Predicted recognition of an AraC-family regulator by a nanobody

The target is an AraC-family transcriptional regulator from Caballeronia insecticola, possibly just one domain of it, and the binder is a nanobody.

Target sequence: MASFTTFTQRPSINDMRLSIFALDGVFDTGLTALLDTFATANELAALQGFDAAPVEVNLVGVRRRVRTALGFSAMVEPLSAVRQPDWVVVPARHAN

Starting nanobody: EVQLVESGGGLVQPGGSLRLSCTTSTSIGSILNHGWYRQAPGKQRELVASISRRGRTNYADSMKGRFTISRDNARNTVFLEMNNLTTEDTAVYYCNAIERATAPNLDVYWGQGTQVTVSS

Residues are numbered sequentially along each chain, not by an antibody scheme. The site on the target comprises a helical stretch from Leu35 to Gln48, the following loop with Gly49, Asp51 and Pro54, and a strand bearing Val57. The nanobody's CDR1 and CDR2 loops meet the end of the helix, while CDR3 lies between helix and strand. All structures and binding outcomes here come from computation, and none has been measured. Each design mutates the best nanobody so far, called the template, and is compared with it.

1. Carrying serine 52 to asparagine and asparagine 58 to phenylalanine in CDR2, with alanine 103 to tyrosine in CDR3, the nanobody is predicted to bind better than the starting design. Asn52 preserves the hydrogen bond to the backbone of target Leu47, and Phe58 trades backbone hydrogen bonds for packing on target Gln48 and Gly49. Where alanine only grazed target Ala39, Tyr103 covers it and hydrogen-bonds to Asp36. That added reach plausibly helps, although no mutation is tested alone. This design becomes the template.

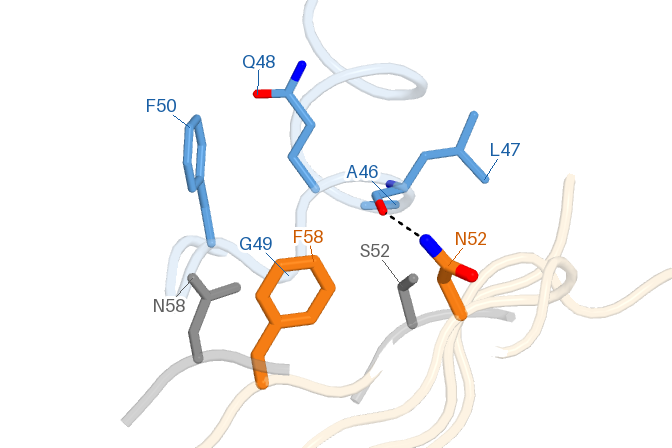
Serine 52 to asparagine and asparagine 58 to phenylalanine beside target Leu47, Gln48 and Gly49, with old side chains gray, new ones orange and target residues blue. Throughout, dashed lines are the polar contacts of just the one model drawn; the text follows the consensus of the predictions, so the two can differ.

2. Proline 104 to valine, applied to CDR3, yields a looser predicted binder. Valine keeps proline's contacts with target Leu35, Ala39 and Val57, adding Phe38 and a backbone hydrogen bond to Asn42. However, the nanobody shifts, and its Leu32, framework Leu47 and Asn52 each lose an interaction. The distant losses seem to outweigh the local gain, and the template stands.

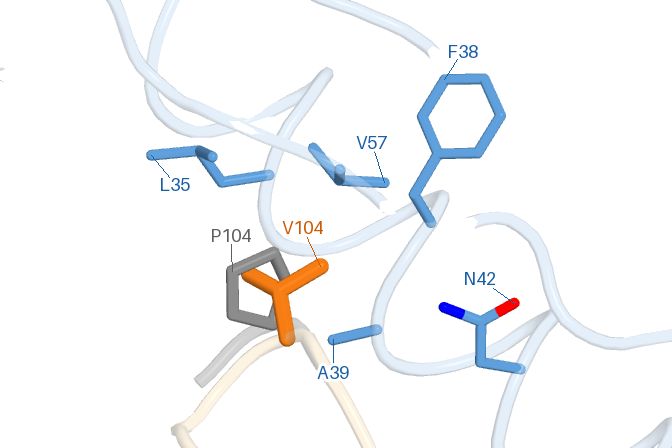
Proline 104 to valine among target Leu35, Phe38, Ala39, Asn42 and Val57.

3. Under serine 50 to threonine, phenylalanine 58 to proline and tyrosine 103 to tryptophan, the interface is expected to become far weaker. No reliable pose emerges, so explanations rest on the template. Ser50 contributes little there, but proline may distort CDR2, and tryptophan lacks the hydroxyl suited to target Asp36.

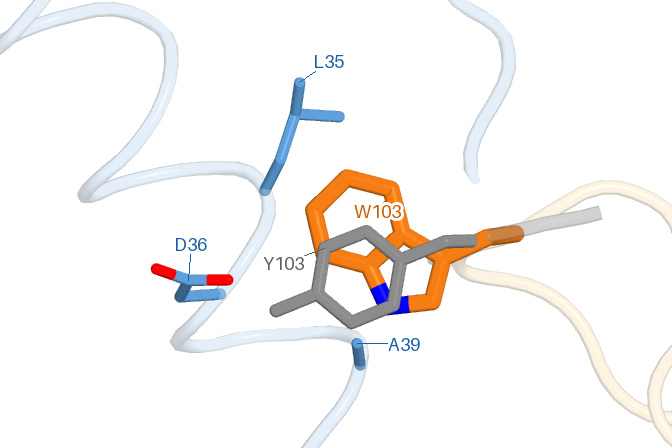
Tyrosine 103 to tryptophan near target Leu35, Asp36 and Ala39.

4. The variant with leucine 32 to glycine, asparagine 96 to lysine and asparagine 105 to phenylalanine engages the target much less strongly in the prediction, with no dependable placement. Glycine removes the CDR1 side chain covering target Ala46 and Leu47, and phenylalanine's ring cannot reproduce Asn105's hydrogen bond to the backbone of target Val57. Asn96 has no lasting target contact to lose.

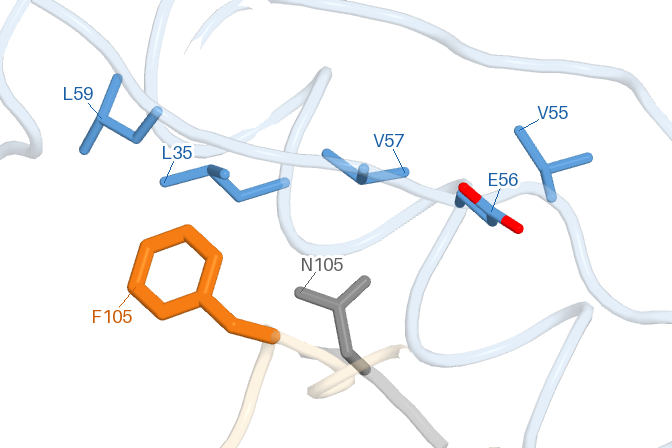
Asparagine 105 to phenylalanine beside target Val55, Glu56 and Val57.

5. With leucine 32 to methionine, tyrosine 103 to asparagine and proline 104 to aspartate, the modelled nanobody is seemingly a far weaker binder. It docks differently, with Met32 on target Pro85 and Asp104 hydrogen-bonded to Ser80. Putting a charge against the original nonpolar patch, while removing the neighbouring ring, may explain the move.

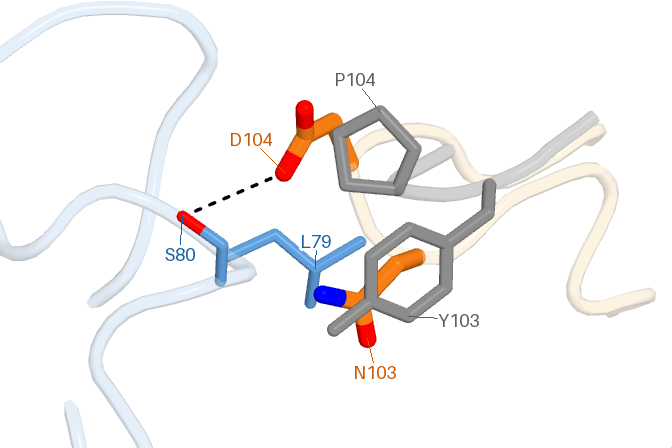
Proline 104 to aspartate and tyrosine 103 to asparagine near target Leu79 and Ser80, with the old binder laid onto the new pose.

6. For predicted binding, phenylalanine 58 to isoleucine, tyrosine 103 to aspartate and valine 108 to isoleucine are together highly detrimental. The pose is uncertain. Aspartate could be repelled by target Asp36, while the isoleucines alter side chains that rest on target Gln48, Gly49 and Pro54.

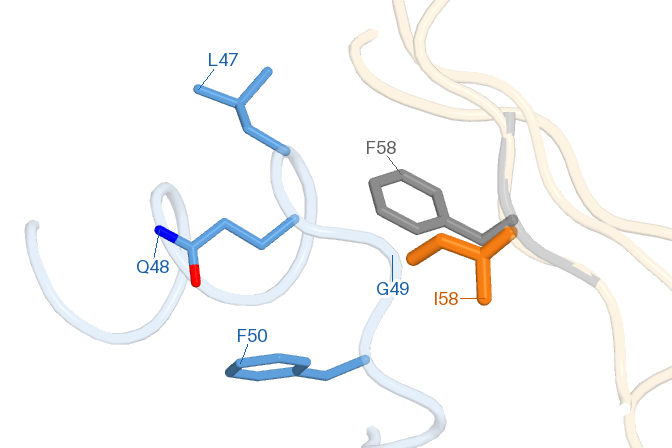
Phenylalanine 58 to isoleucine near target Gln48 and Gly49, with the variant laid onto the earlier pose.

7. Carrying serine 50 to arginine, asparagine 52 to histidine and phenylalanine 58 to tyrosine, the nanobody is computed to bind worse. Arg50 now lies against target Gly49, which Tyr58 no longer covers, and His52 lacks the hydrogen bond to target Leu47. The pose shifts and CDR1 loses its packing on target Ala46, suggesting that the larger side chains crowd the helix end.

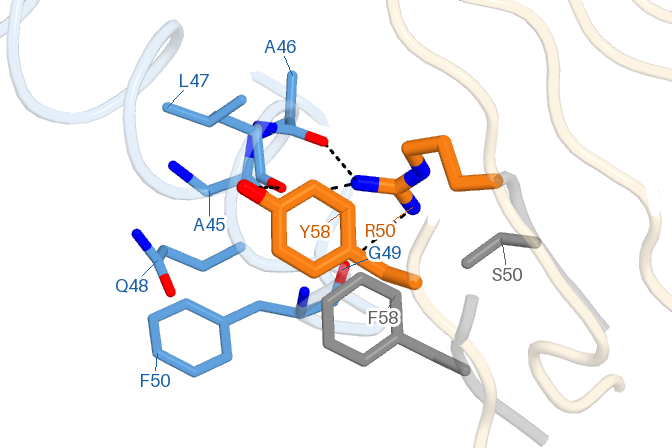
Phenylalanine 58 to tyrosine and serine 50 to arginine beside target Leu47, Gln48 and Gly49.

8. Arginine 54 to tyrosine, applied to CDR2, yields a tighter predicted binder. The arginine has no persistent target contact, whereas tyrosine settles against target Leu47 as the pose adjusts. A ring probably shields this nonpolar side chain better than a flexible, charged group does. Here the gain belongs to one mutation, and the design becomes the template.

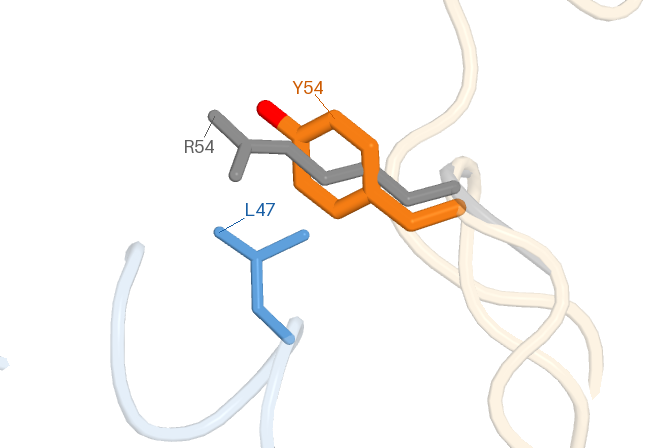
Arginine 54 to tyrosine beside target Leu47.

9. Under arginine 56 to isoleucine, phenylalanine 58 to asparagine and asparagine 105 to glycine, the computed interface becomes much weaker and has no settled pose. Arg56 only brushes target Gln48, so the likelier costs are the lost ring at 58 and the lost side-chain hydrogen bond to target Val57. Glycine may also loosen CDR3.

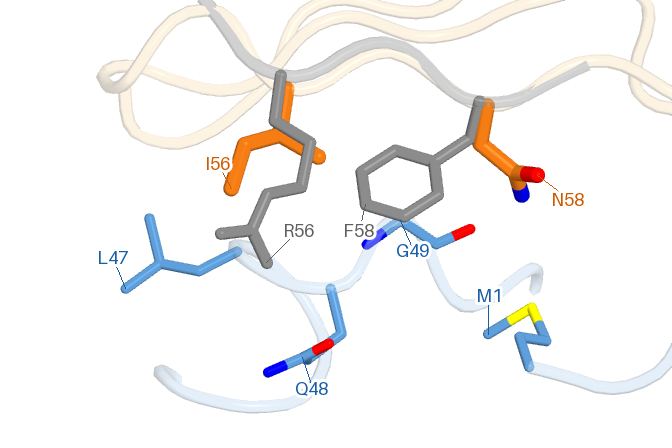
Phenylalanine 58 to asparagine and arginine 56 to isoleucine near target Gln48 and Gly49, with the variant laid onto the earlier pose.

10. The variant with leucine 32 to phenylalanine, asparagine 52 to glutamine and tyrosine 103 to serine is predicted to engage the target far less strongly. Phe32 keeps target Glu43 but leaves Ala46 and Leu47, the longer Gln52 misses the backbone hydrogen bond, and Ser103 makes no regular contact. The shifted nanobody gains some packing elsewhere, apparently too little to compensate.

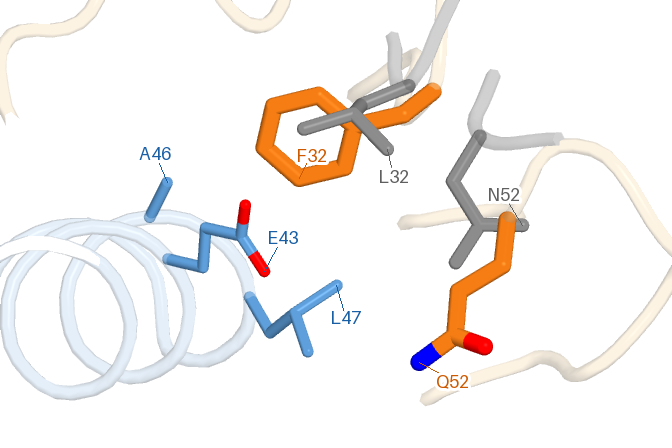
Leucine 32 to phenylalanine and asparagine 52 to glutamine near target Glu43, Ala46 and Leu47.

11. With asparagine 52 to aspartate, arginine 53 to leucine and leucine 106 to phenylalanine, the modelled nanobody appears a much weaker binder and cannot be placed reliably. Aspartate's side chain cannot donate a hydrogen bond to the backbone of target Leu47, on which Arg53 also rests. Phenylalanine may be too bulky between target Asn42 and Pro54.

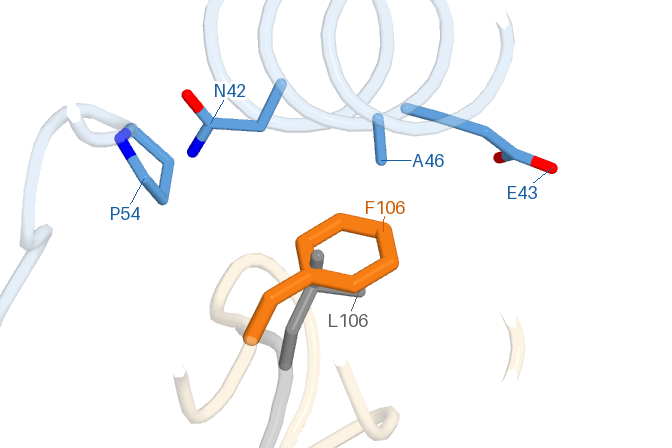
Leucine 106 to phenylalanine near target Asn42, Glu43 and Pro54.

12. For predicted binding, arginine 53 to lysine, alanine 101 to lysine and proline 104 to valine are together beneficial. Lys53 has less contact with target Leu47 than arginine had, and position 101 stays clear of the target. Val104 again adds target Phe38 and the backbone hydrogen bond to Asn42, and the pose again shifts, now without the losses of design 2. Tyr54 or the lysines may make the difference, but the contacts do not show how. This design becomes the template.

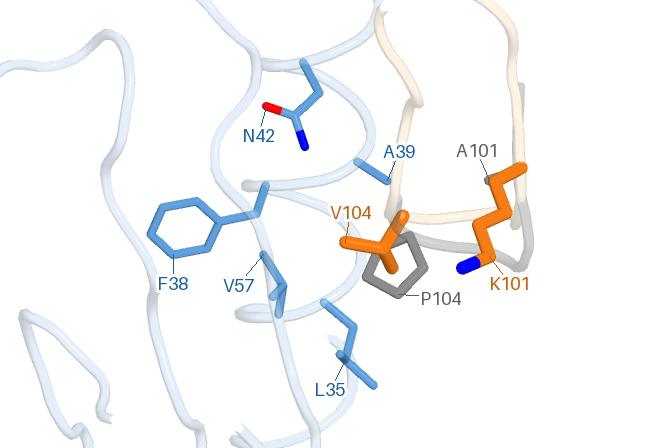
Proline 104 to valine and alanine 101 to lysine, with target Leu35, Phe38, Ala39, Asn42 and Val57.

13. Carrying leucine 32 to phenylalanine, arginine 100 to asparagine and leucine 106 to glutamate, the nanobody is expected to bind far worse. No trustworthy pose results. Besides enlarging the CDR1 side chain, the mutations remove Arg100's salt bridge with target Glu43 and put a negative charge nearby, a likely electrostatic penalty.

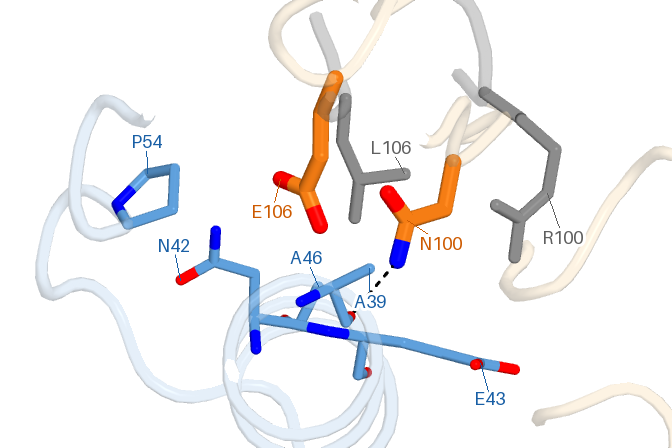
Leucine 106 to glutamate and arginine 100 to asparagine near target Asn42, Glu43 and Pro54.

14. Leucine 106 to isoleucine, applied alone, yields a looser predicted binder. Isoleucine keeps target Pro54 but loses Asn42, and as the nanobody shifts, its Leu47 leaves target Asp51 and its Phe58 leaves target Gly49. Since the two side chains are isomers, the position of the branch appears to matter. The template is retained.

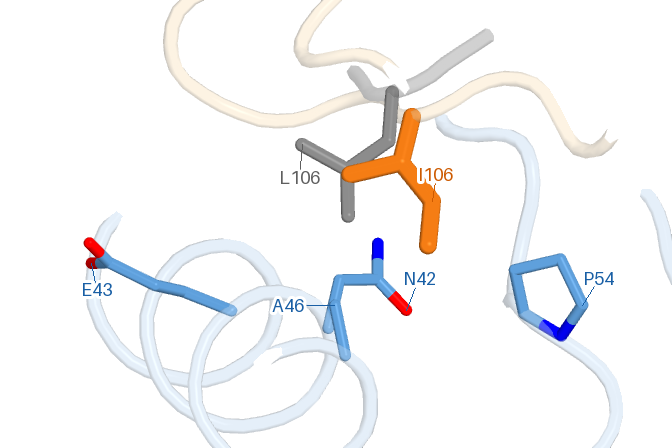
Leucine 106 to isoleucine between target Asn42 and Pro54.

15. Under leucine 32 to lysine, tyrosine 103 to arginine and leucine 106 to asparagine, the predicted interface becomes far weaker, with its geometry unresolved. Arginine could in principle pair with target Asp36, but all three mutations replace good packing surfaces with charged or polar groups.

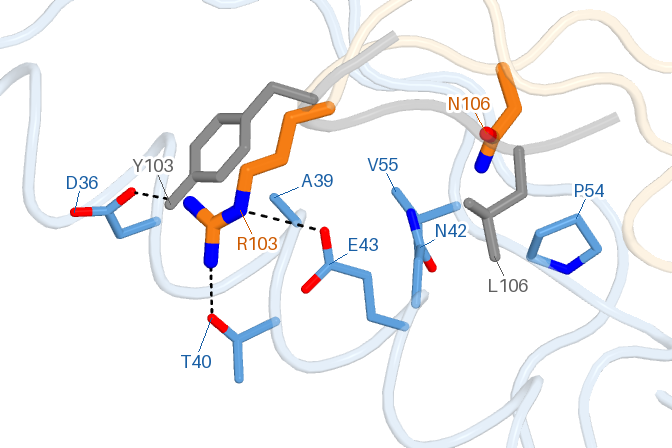
Tyrosine 103 to arginine and leucine 106 to asparagine near target Asp36, Ala39, Asn42 and Pro54.

16. The variant with arginine 100 to tyrosine, valine 104 to isoleucine and asparagine 105 to isoleucine is computed to engage the target much less strongly. Its pose is doubtful. The new side chains can supply neither the salt bridge to target Glu43 nor the hydrogen bond to Val57, so the effect of extra bulk at 104 cannot be separated.

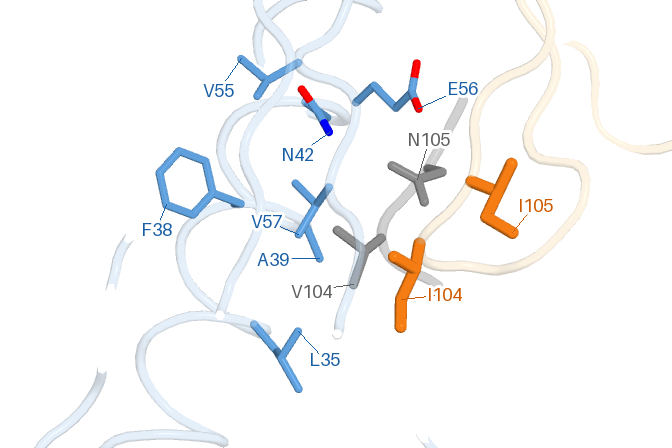
Valine 104 to isoleucine and asparagine 105 to isoleucine near target Phe38 and Val57, with the variant laid onto the earlier pose.

17. With leucine 32 to tyrosine, tyrosine 103 to isoleucine and asparagine 105 to valine, the modelled nanobody seems a far weaker binder, again without a convincing placement. The aliphatic replacements cannot hydrogen-bond to target Asp36 and Val57, and a ring at 32 may fit poorly over target Ala46 and Leu47.

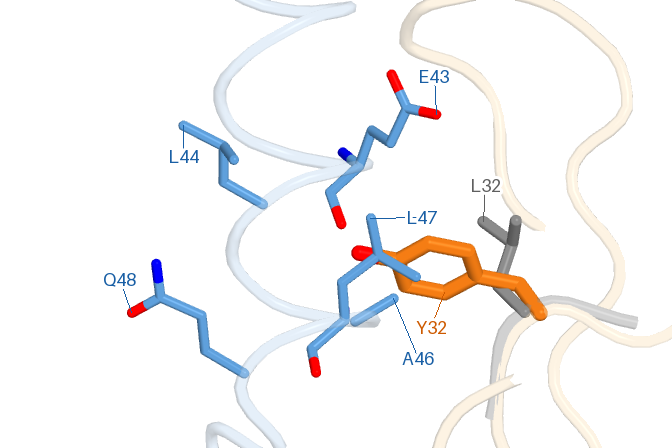
Leucine 32 to tyrosine near target Glu43, Ala46 and Leu47, with the variant laid onto the earlier pose.

18. For predicted binding, serine 50 to glycine, tyrosine 103 to asparagine and asparagine 105 to serine are together strongly detrimental. Gly50 drops a marginal contact, while Asn103 and Ser105 only skim the target and lack their predecessors' hydrogen bonds. In the shifted pose, Val104 also loses target Phe38 and Asn42, despite small gains in CDR1 and CDR2. Polarity without sufficient reach seems inadequate here.

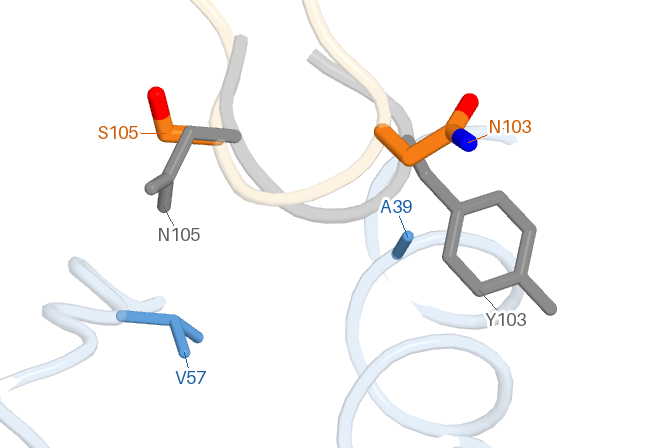
Tyrosine 103 to asparagine and asparagine 105 to serine near target Ala39 and Val57, with the old binder laid onto the new pose.

The best overall is design 12, which accumulates the mutations of designs 1, 8 and 12. It is predicted to bind far better than the starting nanobody, and its interface is modelled with confidence.

Final nanobody: EVQLVESGGGLVQPGGSLRLSCTTSTSIGSILNHGWYRQAPGKQRELVASINKYGRTFYADSMKGRFTISRDNARNTVFLEMNNLTTEDTAVYYCNAIERKTYVNLDVYWGQGTQVTVSS

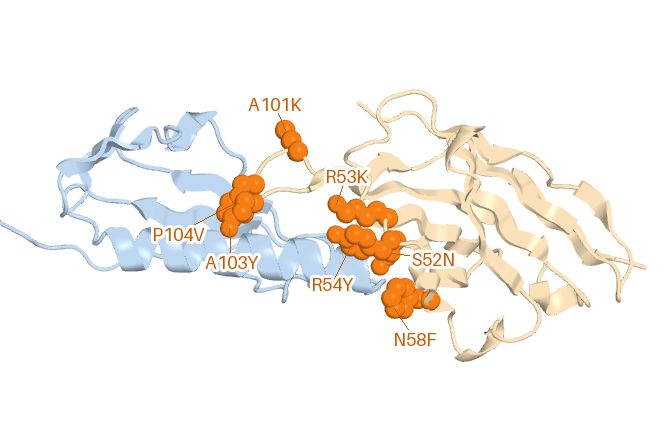
The whole final complex, with the target pale blue, the binder pale orange and side chains that differ from the start as orange spheres.

The predictions favor a CDR3 that spans the target's helix and strand with precisely sized side chains. Tyrosine at 103 reaches target Asp36 and Ala39, arginine at 100 pairs with Glu43, and asparagine at 105 bonds to the backbone of Val57. Leucine at 106 bridges target Asn42 and Pro54 where isoleucine does not. Position 104 suits a compact nonpolar residue against target Leu35, Phe38 and Val57, though valine is favored only in company with other mutations.

At the helix end, the predictions favor leucine at 32 over target Ala46 and Leu47, a short hydrogen-bond donor at 52, tyrosine at 54 against target Leu47, and phenylalanine at 58 over Gln48 and Gly49. They disfavor acidic residues near target Asp36 and Glu43, crowding in CDR2, and loss of the hydrogen bonds made by 103 and 105. Only positions 54, 104 and 106 are tested singly, so the remaining preferences are inferences from combined mutations.